Researcher: The target is a DUF4388 domain-containing protein from Deinococcus.

Target sequence: MVRGDLAVFPFLSVMQMLLTSGREGLLSVDHVRGGQLWLERGEIIHARCGALTGDAALQLLASLGSGTFVFEPGISAPERTLHLHRDSALRRLFEESNAWEPLLRAFPDWQRRLRFTPAGPRPSPSPSPSSAP

Starting minibinder: QSKYARLALEVAKRQGLTIRVRKIKKKYSEPEFEIDYKNKTIKAYLNVLGKENYEVEFKSKRDEIDTLEVLLAVLLIKKDLEEKIKAAQ

Co-folded model of the target and the binder:
Amino acid sequence: MVRGDLAVFPFLSVMQMLLTSGREGLLSVDHVRGGQLWLERGEIIHARCGALTGDAALQLLASLGSGTFVFEPGISAPERTLHLHRDSALRRLFEESNAWEPLLRAFPDWQRRLRFTPAGPRPSPSPSPSSAP
Amino acid sequence: QSKYARLALEVAKRQGLTIRVRKIKKKYSEPEFEIDYKNKTIKAYLNVLGKENYEVEFKSKRDEIDTLEVLLAVLLIKKDLEEKIKAAQ
């Protein structure tokens, strides 16, 4: 079992290590954009991110820049939705990560949930700096 | 219909969003977003391949949506537009 932090070990580097060493099992990332990737013989064979699976999930997971990861050897995939061999998988993840960067940078106040109707009136304190100069 | 367009529509349907894509004349060097809270609308402005600029409009039936799925839909639509531009050359 391998555990670490994507802020220290970038997602692409973790995937390169796992795929080039031919590891089989489950990579999990604990993050609001996190999910699961199943590896088999140097291939990515399944991915899940929230309600998304397969290719759409893989595209979301490529946006990861932080979170705790855990790799568990020998965990079988619940289904096969992908067929990405090591070099294709790494190239795909690199390209997707680059495609995400400008969108994430441009989106205002990036949060997982966007509410069009503000949650009730919140106390916006009248600026009352009676204790400030 | 490309696989990217189909996936974008599936993502939008799950979130209660409708998508409208139109080509625009204004040029953008970086992506930009506008959120209209009153009309439950998100607009993304994209420069595709440095050649053509588009407005992608999402209109929501819901008061709350998943921004990651909106961004995924934008990415998928951008890929669809890239394919269309390349095919026309």
């Amino acid at each position: 079992m391998v555990r670490g932090d994507l802020a220290v070990f970038p997602f692409l580097s973790v995937m390169q290590m796992l795929l080039t060493s031919g590891r089989e099992g489950l990579l999990s990332v604990d993050h609001v954009r996190g999910g699961q990737l199943w590896l088999e013989r140097g291939e990515i064979i399944h991915a899940r991110c929230g309600a998304l699976t397969g290719d759409a999930a893989l595209q979301l997971l490529a946006s990861l820049g932080s979170g705790t990861f855990v790799f568990e050897p020998g965990i079988s995939a619940p289904e096969r939705t992908l067929h990405l061999h090591r070099d294709s998988a790494l190239r795909r993840l690199f390209e997707e990560s680059n495609a995400w960067e400008p969108l994430l940078r441009a989106f205002p106040d990036w949060q997982r949930r966007l509410r069009f109707t503000p949650a009730g009136p919140r106390p916006s304190p009248s600026p009352s700096p009676s204790s400030a100069p | 219909q490309s696989k990217y367009a189909r996936l974008a529509l599936e993502v939008a349907k799950r979130q209660g969003l409708t998508i409208r894509v139109r080509k625009i004349k204004k040029k953008y060097s970086e992506p930009e977003f506008e959120i209209d809270y009153k009309n439950k609308t998100i607009k993304a402005y994209l420069n595709v391949l440095g050649k053509e600029n588009y407005e992608v409009e999402f209109k929501s039936k819901r008061d709350e949506i998943d921004t990651l799925e909106v961004l995924l839909a934008v990415l998928l639509i951008k890929k669809d537009l890239e394919e269309k531009i390349k095919a026309a050359q």

Modeller: All structures and outcomes here are computed predictions, and none has been measured experimentally.

Researcher: What does the first trial, p.Lys40Arg + p.Ile42Val + p.Leu75Lys, do to the binder?

Modeller: Predicted binding is stronger, so this becomes the parent sequence. Like the leucine, Lys75 lies against target Ala99, Trp100 and Leu103, but its charged tip adds a salt bridge to Glu96 and a hydrogen bond to Gln59. Arg40 and Val42 still meet target Phe116, though Val42 loses Leu114. The new polar contacts plausibly help, but no replacement is isolated.

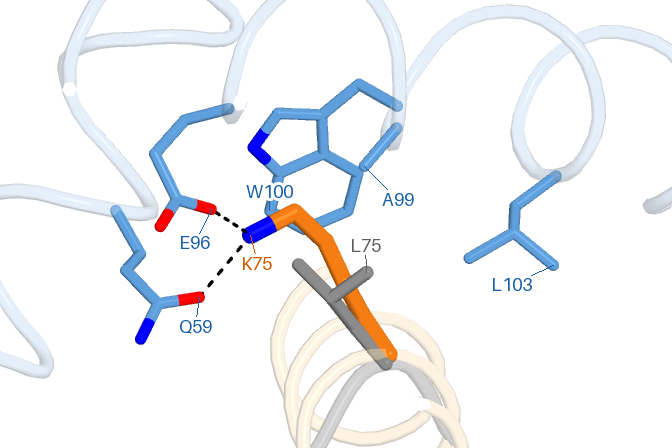
Binder p.Leu75Lys with target Gln59, Glu96 and Trp100, showing the old side chain in gray, the new in orange and target residues in blue. Throughout, dashed lines are the polar contacts of just the one model drawn; only those that persist from model to model count as bonds in the text.

Researcher: What about p.Leu71Ile?

Modeller: Predicted binding is much weaker. Binder Leu71 rests against target Trp100, Phe107 and Trp110, whereas the variant cannot be placed reliably. Isoleucine is also hydrophobic and the same size, but branches nearer the backbone, which suggests that shape matters at this helical position.

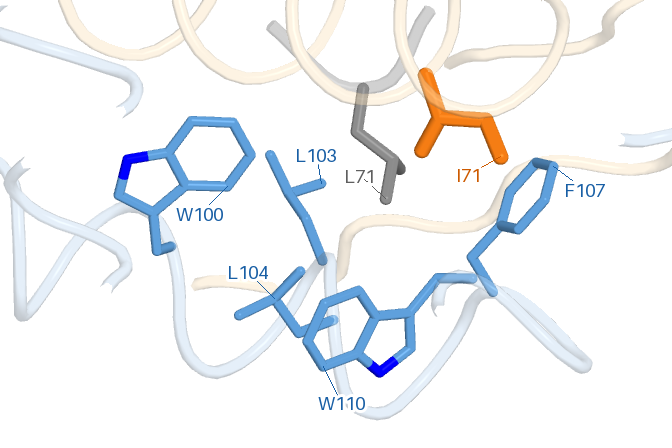
Binder p.Leu71Ile overlaid on the parent pose, with target Trp100, Phe107 and Trp110.

Researcher: And p.Asp36Phe + p.Leu71Val + p.Leu76Thr?

Modeller: Again, predicted binding is far weaker, and no dependable arrangement emerges. Binder Asp36 and Leu76 only graze the target in the parent sequence. Given the isoleucine result, the likeliest cause is the short, branched valine facing the target's aromatic cluster.

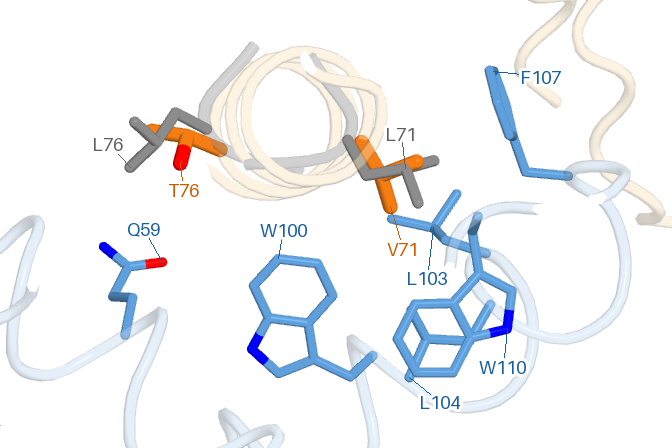
Binder p.Leu71Val + p.Leu76Thr overlaid on the parent pose, with target Gln59, Trp100 and Phe107.

Researcher: How does p.Ile65Val + p.Glu69Ser + p.Leu72Pro fare?

Modeller: It gives weaker predicted binding. Val65 keeps the backbone hydrogen bond to target Leu114 but no longer packs against it, and Ser69 loses target Leu52. Leu72 reaches target Ala56, Gln59, Leu60 and Trp100, while Pro72 retains only Leu60. Proline may also distort the binder's second helix.

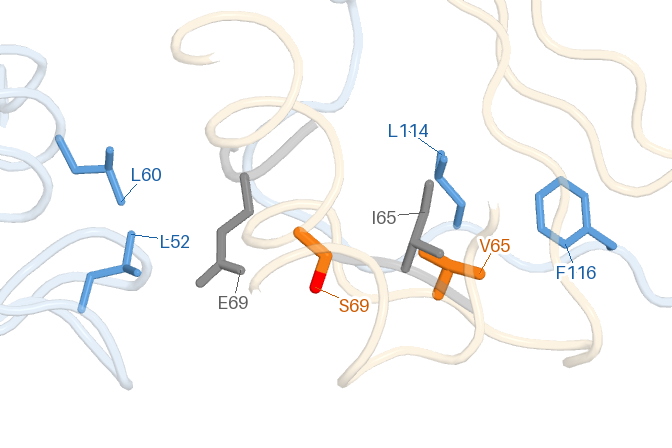
Binder p.Ile65Val + p.Glu69Ser with target Leu52, Leu114 and Phe116.

Researcher: What happens with p.Pro31Val + p.Asp36Glu + p.Tyr37Met?

Modeller: Predicted binding becomes much weaker, and the binder sits differently. In the parent sequence, Pro31 touches target Pro102 and Leu103, and Tyr37 touches target Arg115 and Phe116. None of the new residues holds a steady contact, so those two loop positions may help set the orientation.

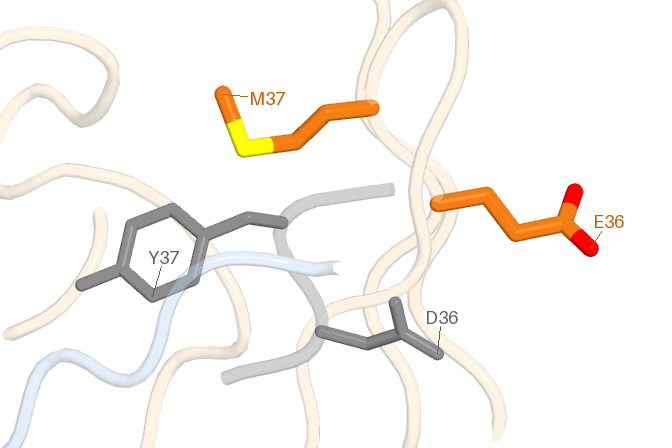
Binder p.Asp36Glu + p.Tyr37Met, with the old binder overlaid on the new pose.

Researcher: And p.Leu7Asp + p.Leu71Arg + p.Lys79Ser?

Modeller: Much weaker predicted binding results, with no trustworthy complex to inspect. Charges replace the leucines facing target Ala56 and the aromatic cluster, and serine cannot reproduce Lys79's salt bridge to target Glu96. Burying charge is probably costly, though losing binder Leu71 could be enough.

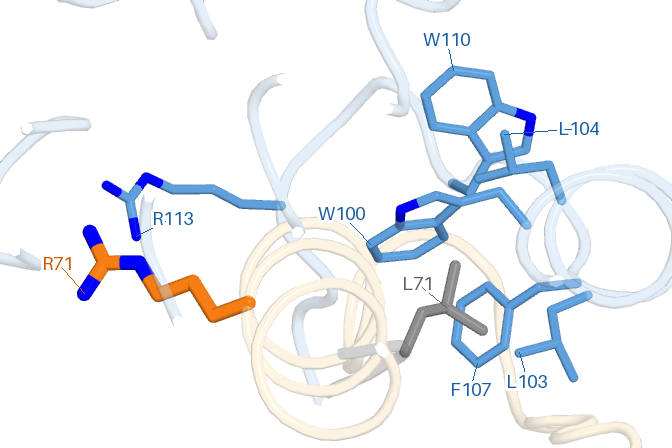
Binder p.Leu71Arg overlaid on the parent pose, with target Trp100, Phe107 and Trp110.

Researcher: What about p.Lys38Glu?

Modeller: Predicted binding is stronger, and the replacement joins the parent sequence. Neither side chain at this loop position steadily touches the target, and binder Leu72 loses target Leu60. The contacts do not explain the gain.

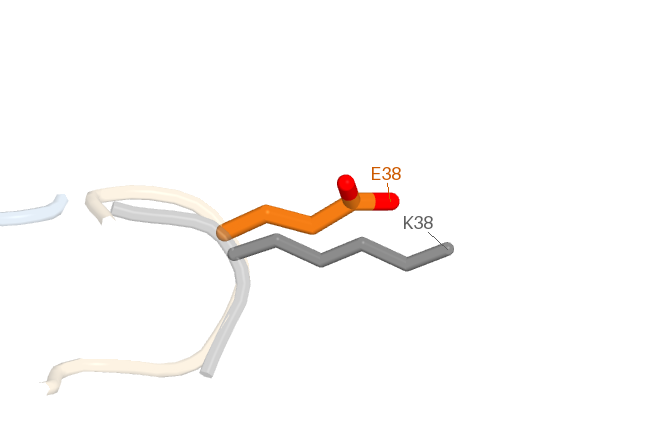
Binder p.Lys38Glu, with no target residue near enough to draw.

Researcher: How does p.Asp36Trp + p.Leu72Thr + p.Lys75Tyr compare?

Modeller: Its predicted binding is far weaker. Tyr75 keeps the hydrophobic contacts and hydrogen-bonds to target Glu96, but gives up the salt bridge and the hydrogen bond to Gln59. Thr72 only brushes target Trp100, where leucine rests firmly, and Trp36 stays peripheral. Lost charge pairing and looser packing may both contribute.

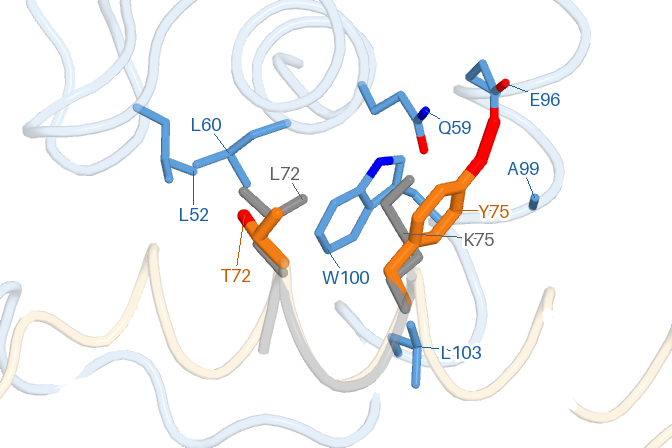
Binder p.Leu72Thr + p.Lys75Tyr with target Gln59, Leu60, Glu96 and Trp100.

Researcher: And p.Tyr4Asn + p.Thr41Ser + p.Arg62Lys?

Modeller: Predicted binding is about the same, so the parent sequence stays. Before and after, binder position 4 only skims target Gln59, and positions 41 and 62 hardly reach target Phe116.

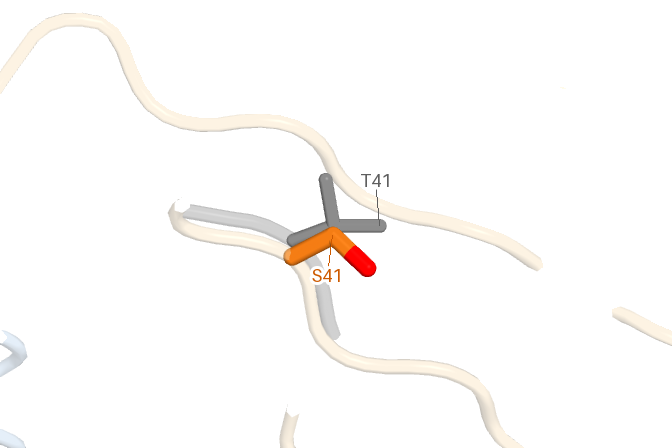
Binder p.Thr41Ser, with no target residue near enough to draw.

Researcher: What comes of p.Val11Phe + p.Arg62Glu + p.Leu76Ser?

Modeller: Predicted binding is weaker. Phe11 gains a contact with target Ala56, Glu62 remains marginal, and Ser76 loses a faint touch on target Gln59. Binder Lys79 also loses a hydrogen bond to Gln59, but other contacts appear, leaving no clear cause.

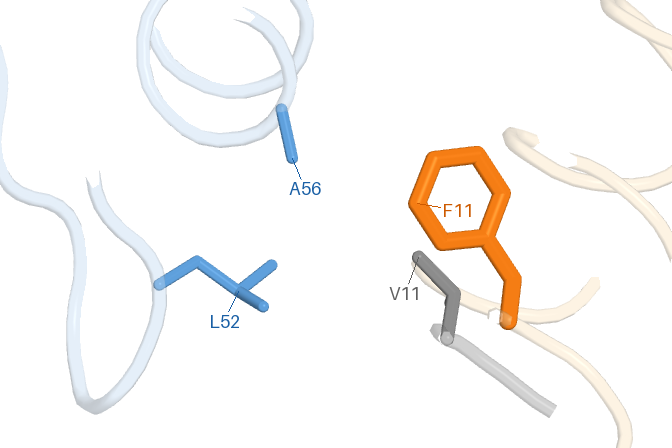
Binder p.Val11Phe with target Leu52 and Ala56.

Researcher: What does p.Glu69Met do?

Modeller: It leaves predicted binding essentially unchanged and is not kept. Methionine retains glutamate's contact with target Leu52 and adds Leu60, while binder Lys79 loses its bond to target Gln59. Extra hydrophobic contact here seems to bring no net benefit.

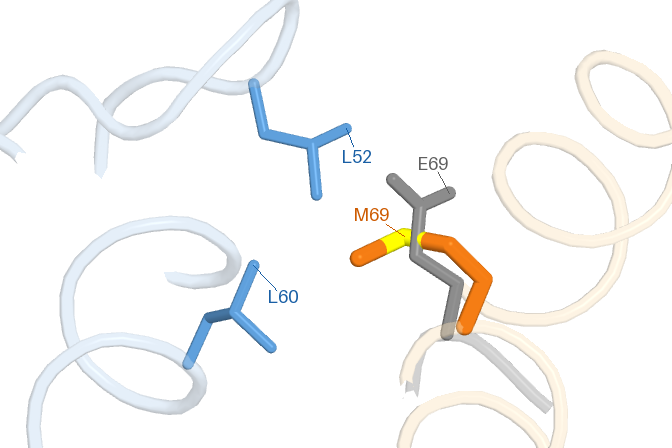
Binder p.Glu69Met with target Leu52 and Leu60.

Researcher: How about p.Tyr37Met + p.Asp63Ser + p.Thr67Tyr?

Modeller: This trial has weaker predicted binding. Binder Thr67 hydrogen-bonds to the backbone of target Arg112 and Leu114. Tyr67 lies against target Phe107, Trp110 and Leu114 without those bonds, a possible cost. Met37 still touches target Phe116 and Ser63 keeps its backbone bond there, but binder Ile35 and Val42 lose that ring.

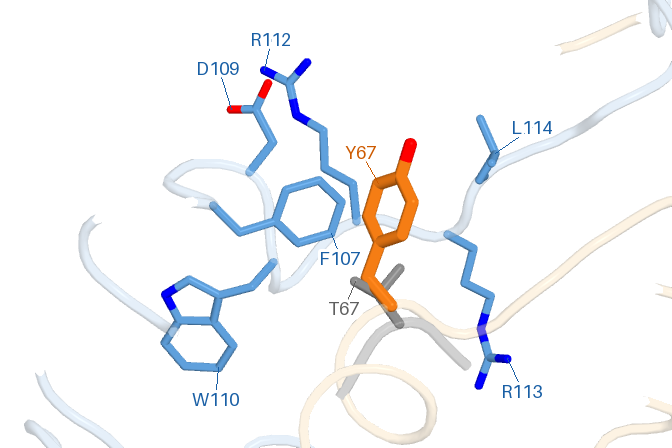
Binder p.Thr67Tyr with target Phe107, Trp110, Arg112 and Leu114.

Researcher: And p.Tyr37Asn + p.Glu64Ser + p.Lys75Leu?

Modeller: Predicted binding comes out weaker. Leu75 keeps the hydrophobic contacts but loses the polar links to target Gln59 and Glu96. Ser64 hydrogen-bonds to target Arg113, replacing salt bridges to Arg113 and Arg115, while Asn37 still meets target Phe116. The result fits a role for charge pairing, without separating the sites.

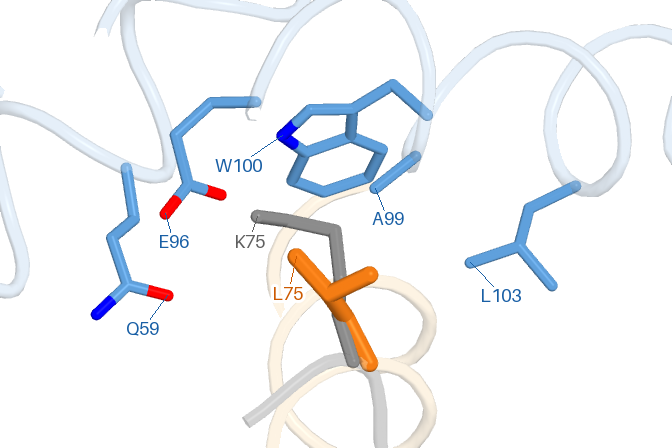
Binder p.Lys75Leu with target Gln59, Glu96 and Trp100.

Researcher: What happens with p.Gln15Trp + p.Tyr37Leu + p.Thr67Tyr?

Modeller: Here too, predicted binding is weaker. Position 15 stays at the fringe and Leu37 retains target Phe116. Tyr67 again forfeits threonine's bonds to the target backbone, and binder Leu68 loses target Leu60 and Trp100. Tyrosine may fit this target loop poorly, but both trials containing it also replace binder Tyr37.

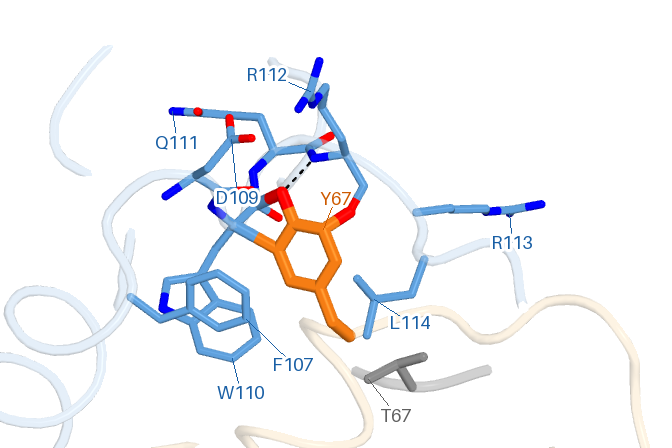
Binder p.Thr67Tyr with target Asp109, Trp110, Arg113 and Leu114.

Researcher: And p.Tyr4Asn alone?

Modeller: Predicted binding hardly changes, and the parent sequence stands. Either side chain only grazes target Gln59, consistent with the earlier neutral trial containing this replacement.

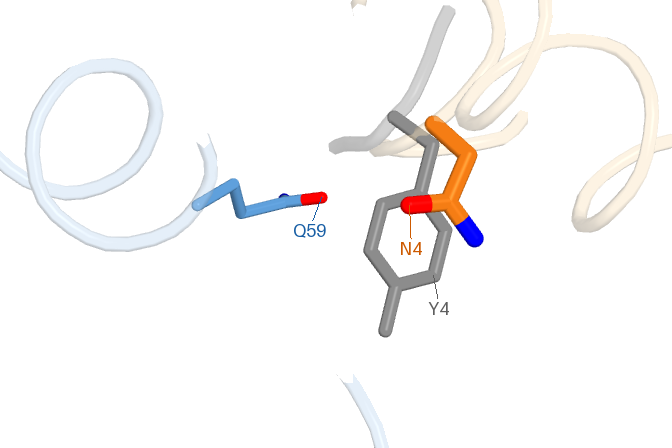
Binder p.Tyr4Asn with target Gln59.

Researcher: How does p.Arg14Trp + p.Thr41Ala + p.Ile65Glu fare?

Modeller: Predicted binding is roughly level, so nothing carries forward. Trp14 settles against target Ala51 and Leu52, which arginine scarcely reaches, and Ala41 remains peripheral. Glu65 loses isoleucine's packing against target Leu114 and Phe116 but preserves the backbone bond. Either that bond matters more than the side chain, or gains and losses cancel.

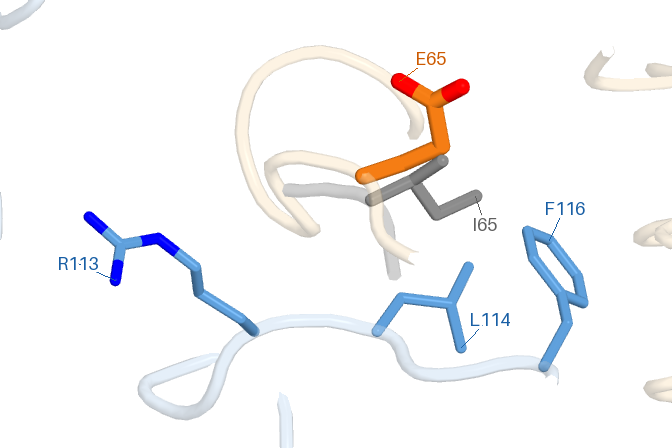
Binder p.Ile65Glu with target Arg113, Leu114 and Phe116.

Researcher: What about p.Phe33Met + p.Thr67Arg + p.Leu76Asn?

Modeller: Stronger predicted binding makes this the new parent sequence. Arg67 keeps threonine's contacts with target Phe107 and Trp110, extends along the loop, and hydrogen-bonds to the backbone of Pro108, Asp109 and Arg112. A flexible chain tipped with donors plausibly suits those carbonyls better than tyrosine does. Asn76 turns a faint contact with target Gln59 into a hydrogen bond, while Met33 keeps target Ala106 and Phe107 but loses Leu103. The credit cannot be divided among them.

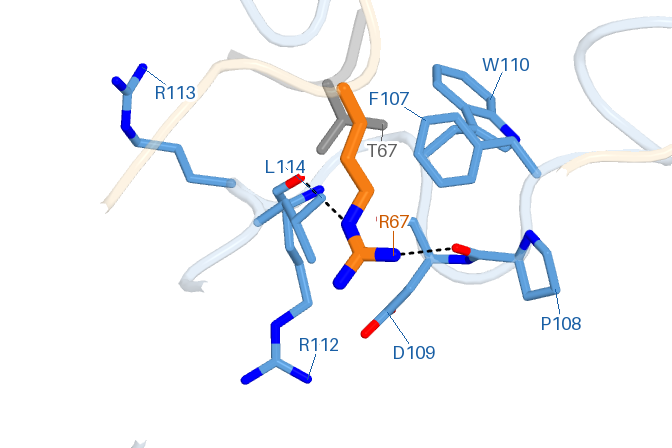
Binder p.Thr67Arg with target Phe107, Pro108, Asp109, Trp110 and Arg112.

Researcher: Which design is best overall?

Modeller: That one, with far stronger predicted binding than the start and a confidently modelled interface. It carries p.Phe33Met + p.Lys38Glu + p.Lys40Arg + p.Ile42Val + p.Thr67Arg + p.Leu75Lys + p.Leu76Asn.

Final sequence: QSKYARLALEVAKRQGLTIRVRKIKKKYSEPEMEIDYENRTVKAYLNVLGKENYEVEFKSKRDEIDRLEVLLAVKNIKKDLEEKIKAAQ

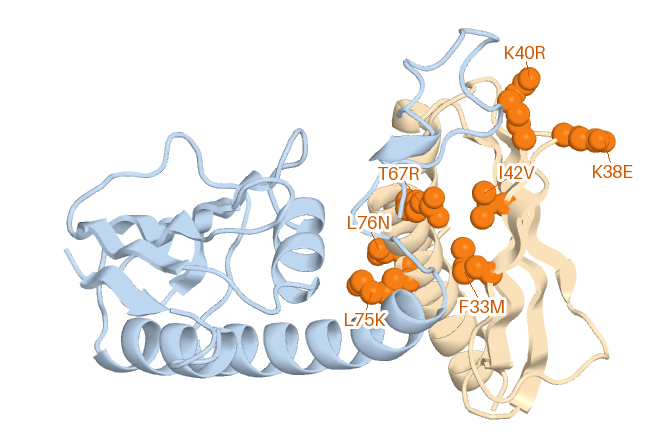
The final complex, with the target in pale blue, the binder in pale orange and side chains differing from the start as orange spheres.

Researcher: What does this target want from a binder?

Modeller: The predictions favor a helix presenting leucines at binder positions 68, 71 and 72 to the hydrophobic surface around target Leu60, Trp100, Phe107 and Trp110. The evidence is clearest for Leu71, where even isoleucine is poorly tolerated.

Around that core, they favor side chains that combine packing with polar bonds, although this rests on combined replacements. Binder Lys75 reaches target Glu96 and Gln59, and binder Arg67 engages the target's loop backbone. Binder Asn76 offers a further bond to Gln59.

Binder positions 63 and 65 pair backbone to backbone with target Phe116 and Leu114, while acidic residues at 63, 64 and 66 meet target Arg33, Arg113 and Arg115. Binder Ile35, Tyr37 and Val42 cover target Phe116, and binder Glu38 is favored for reasons the contacts do not reveal.

The predictions argue against replacing binder Leu71. Less certainly, they also disfavor proline or threonine at 72, tyrosine at 67, an uncharged residue at 75, and giving up binder Pro31 or Tyr37.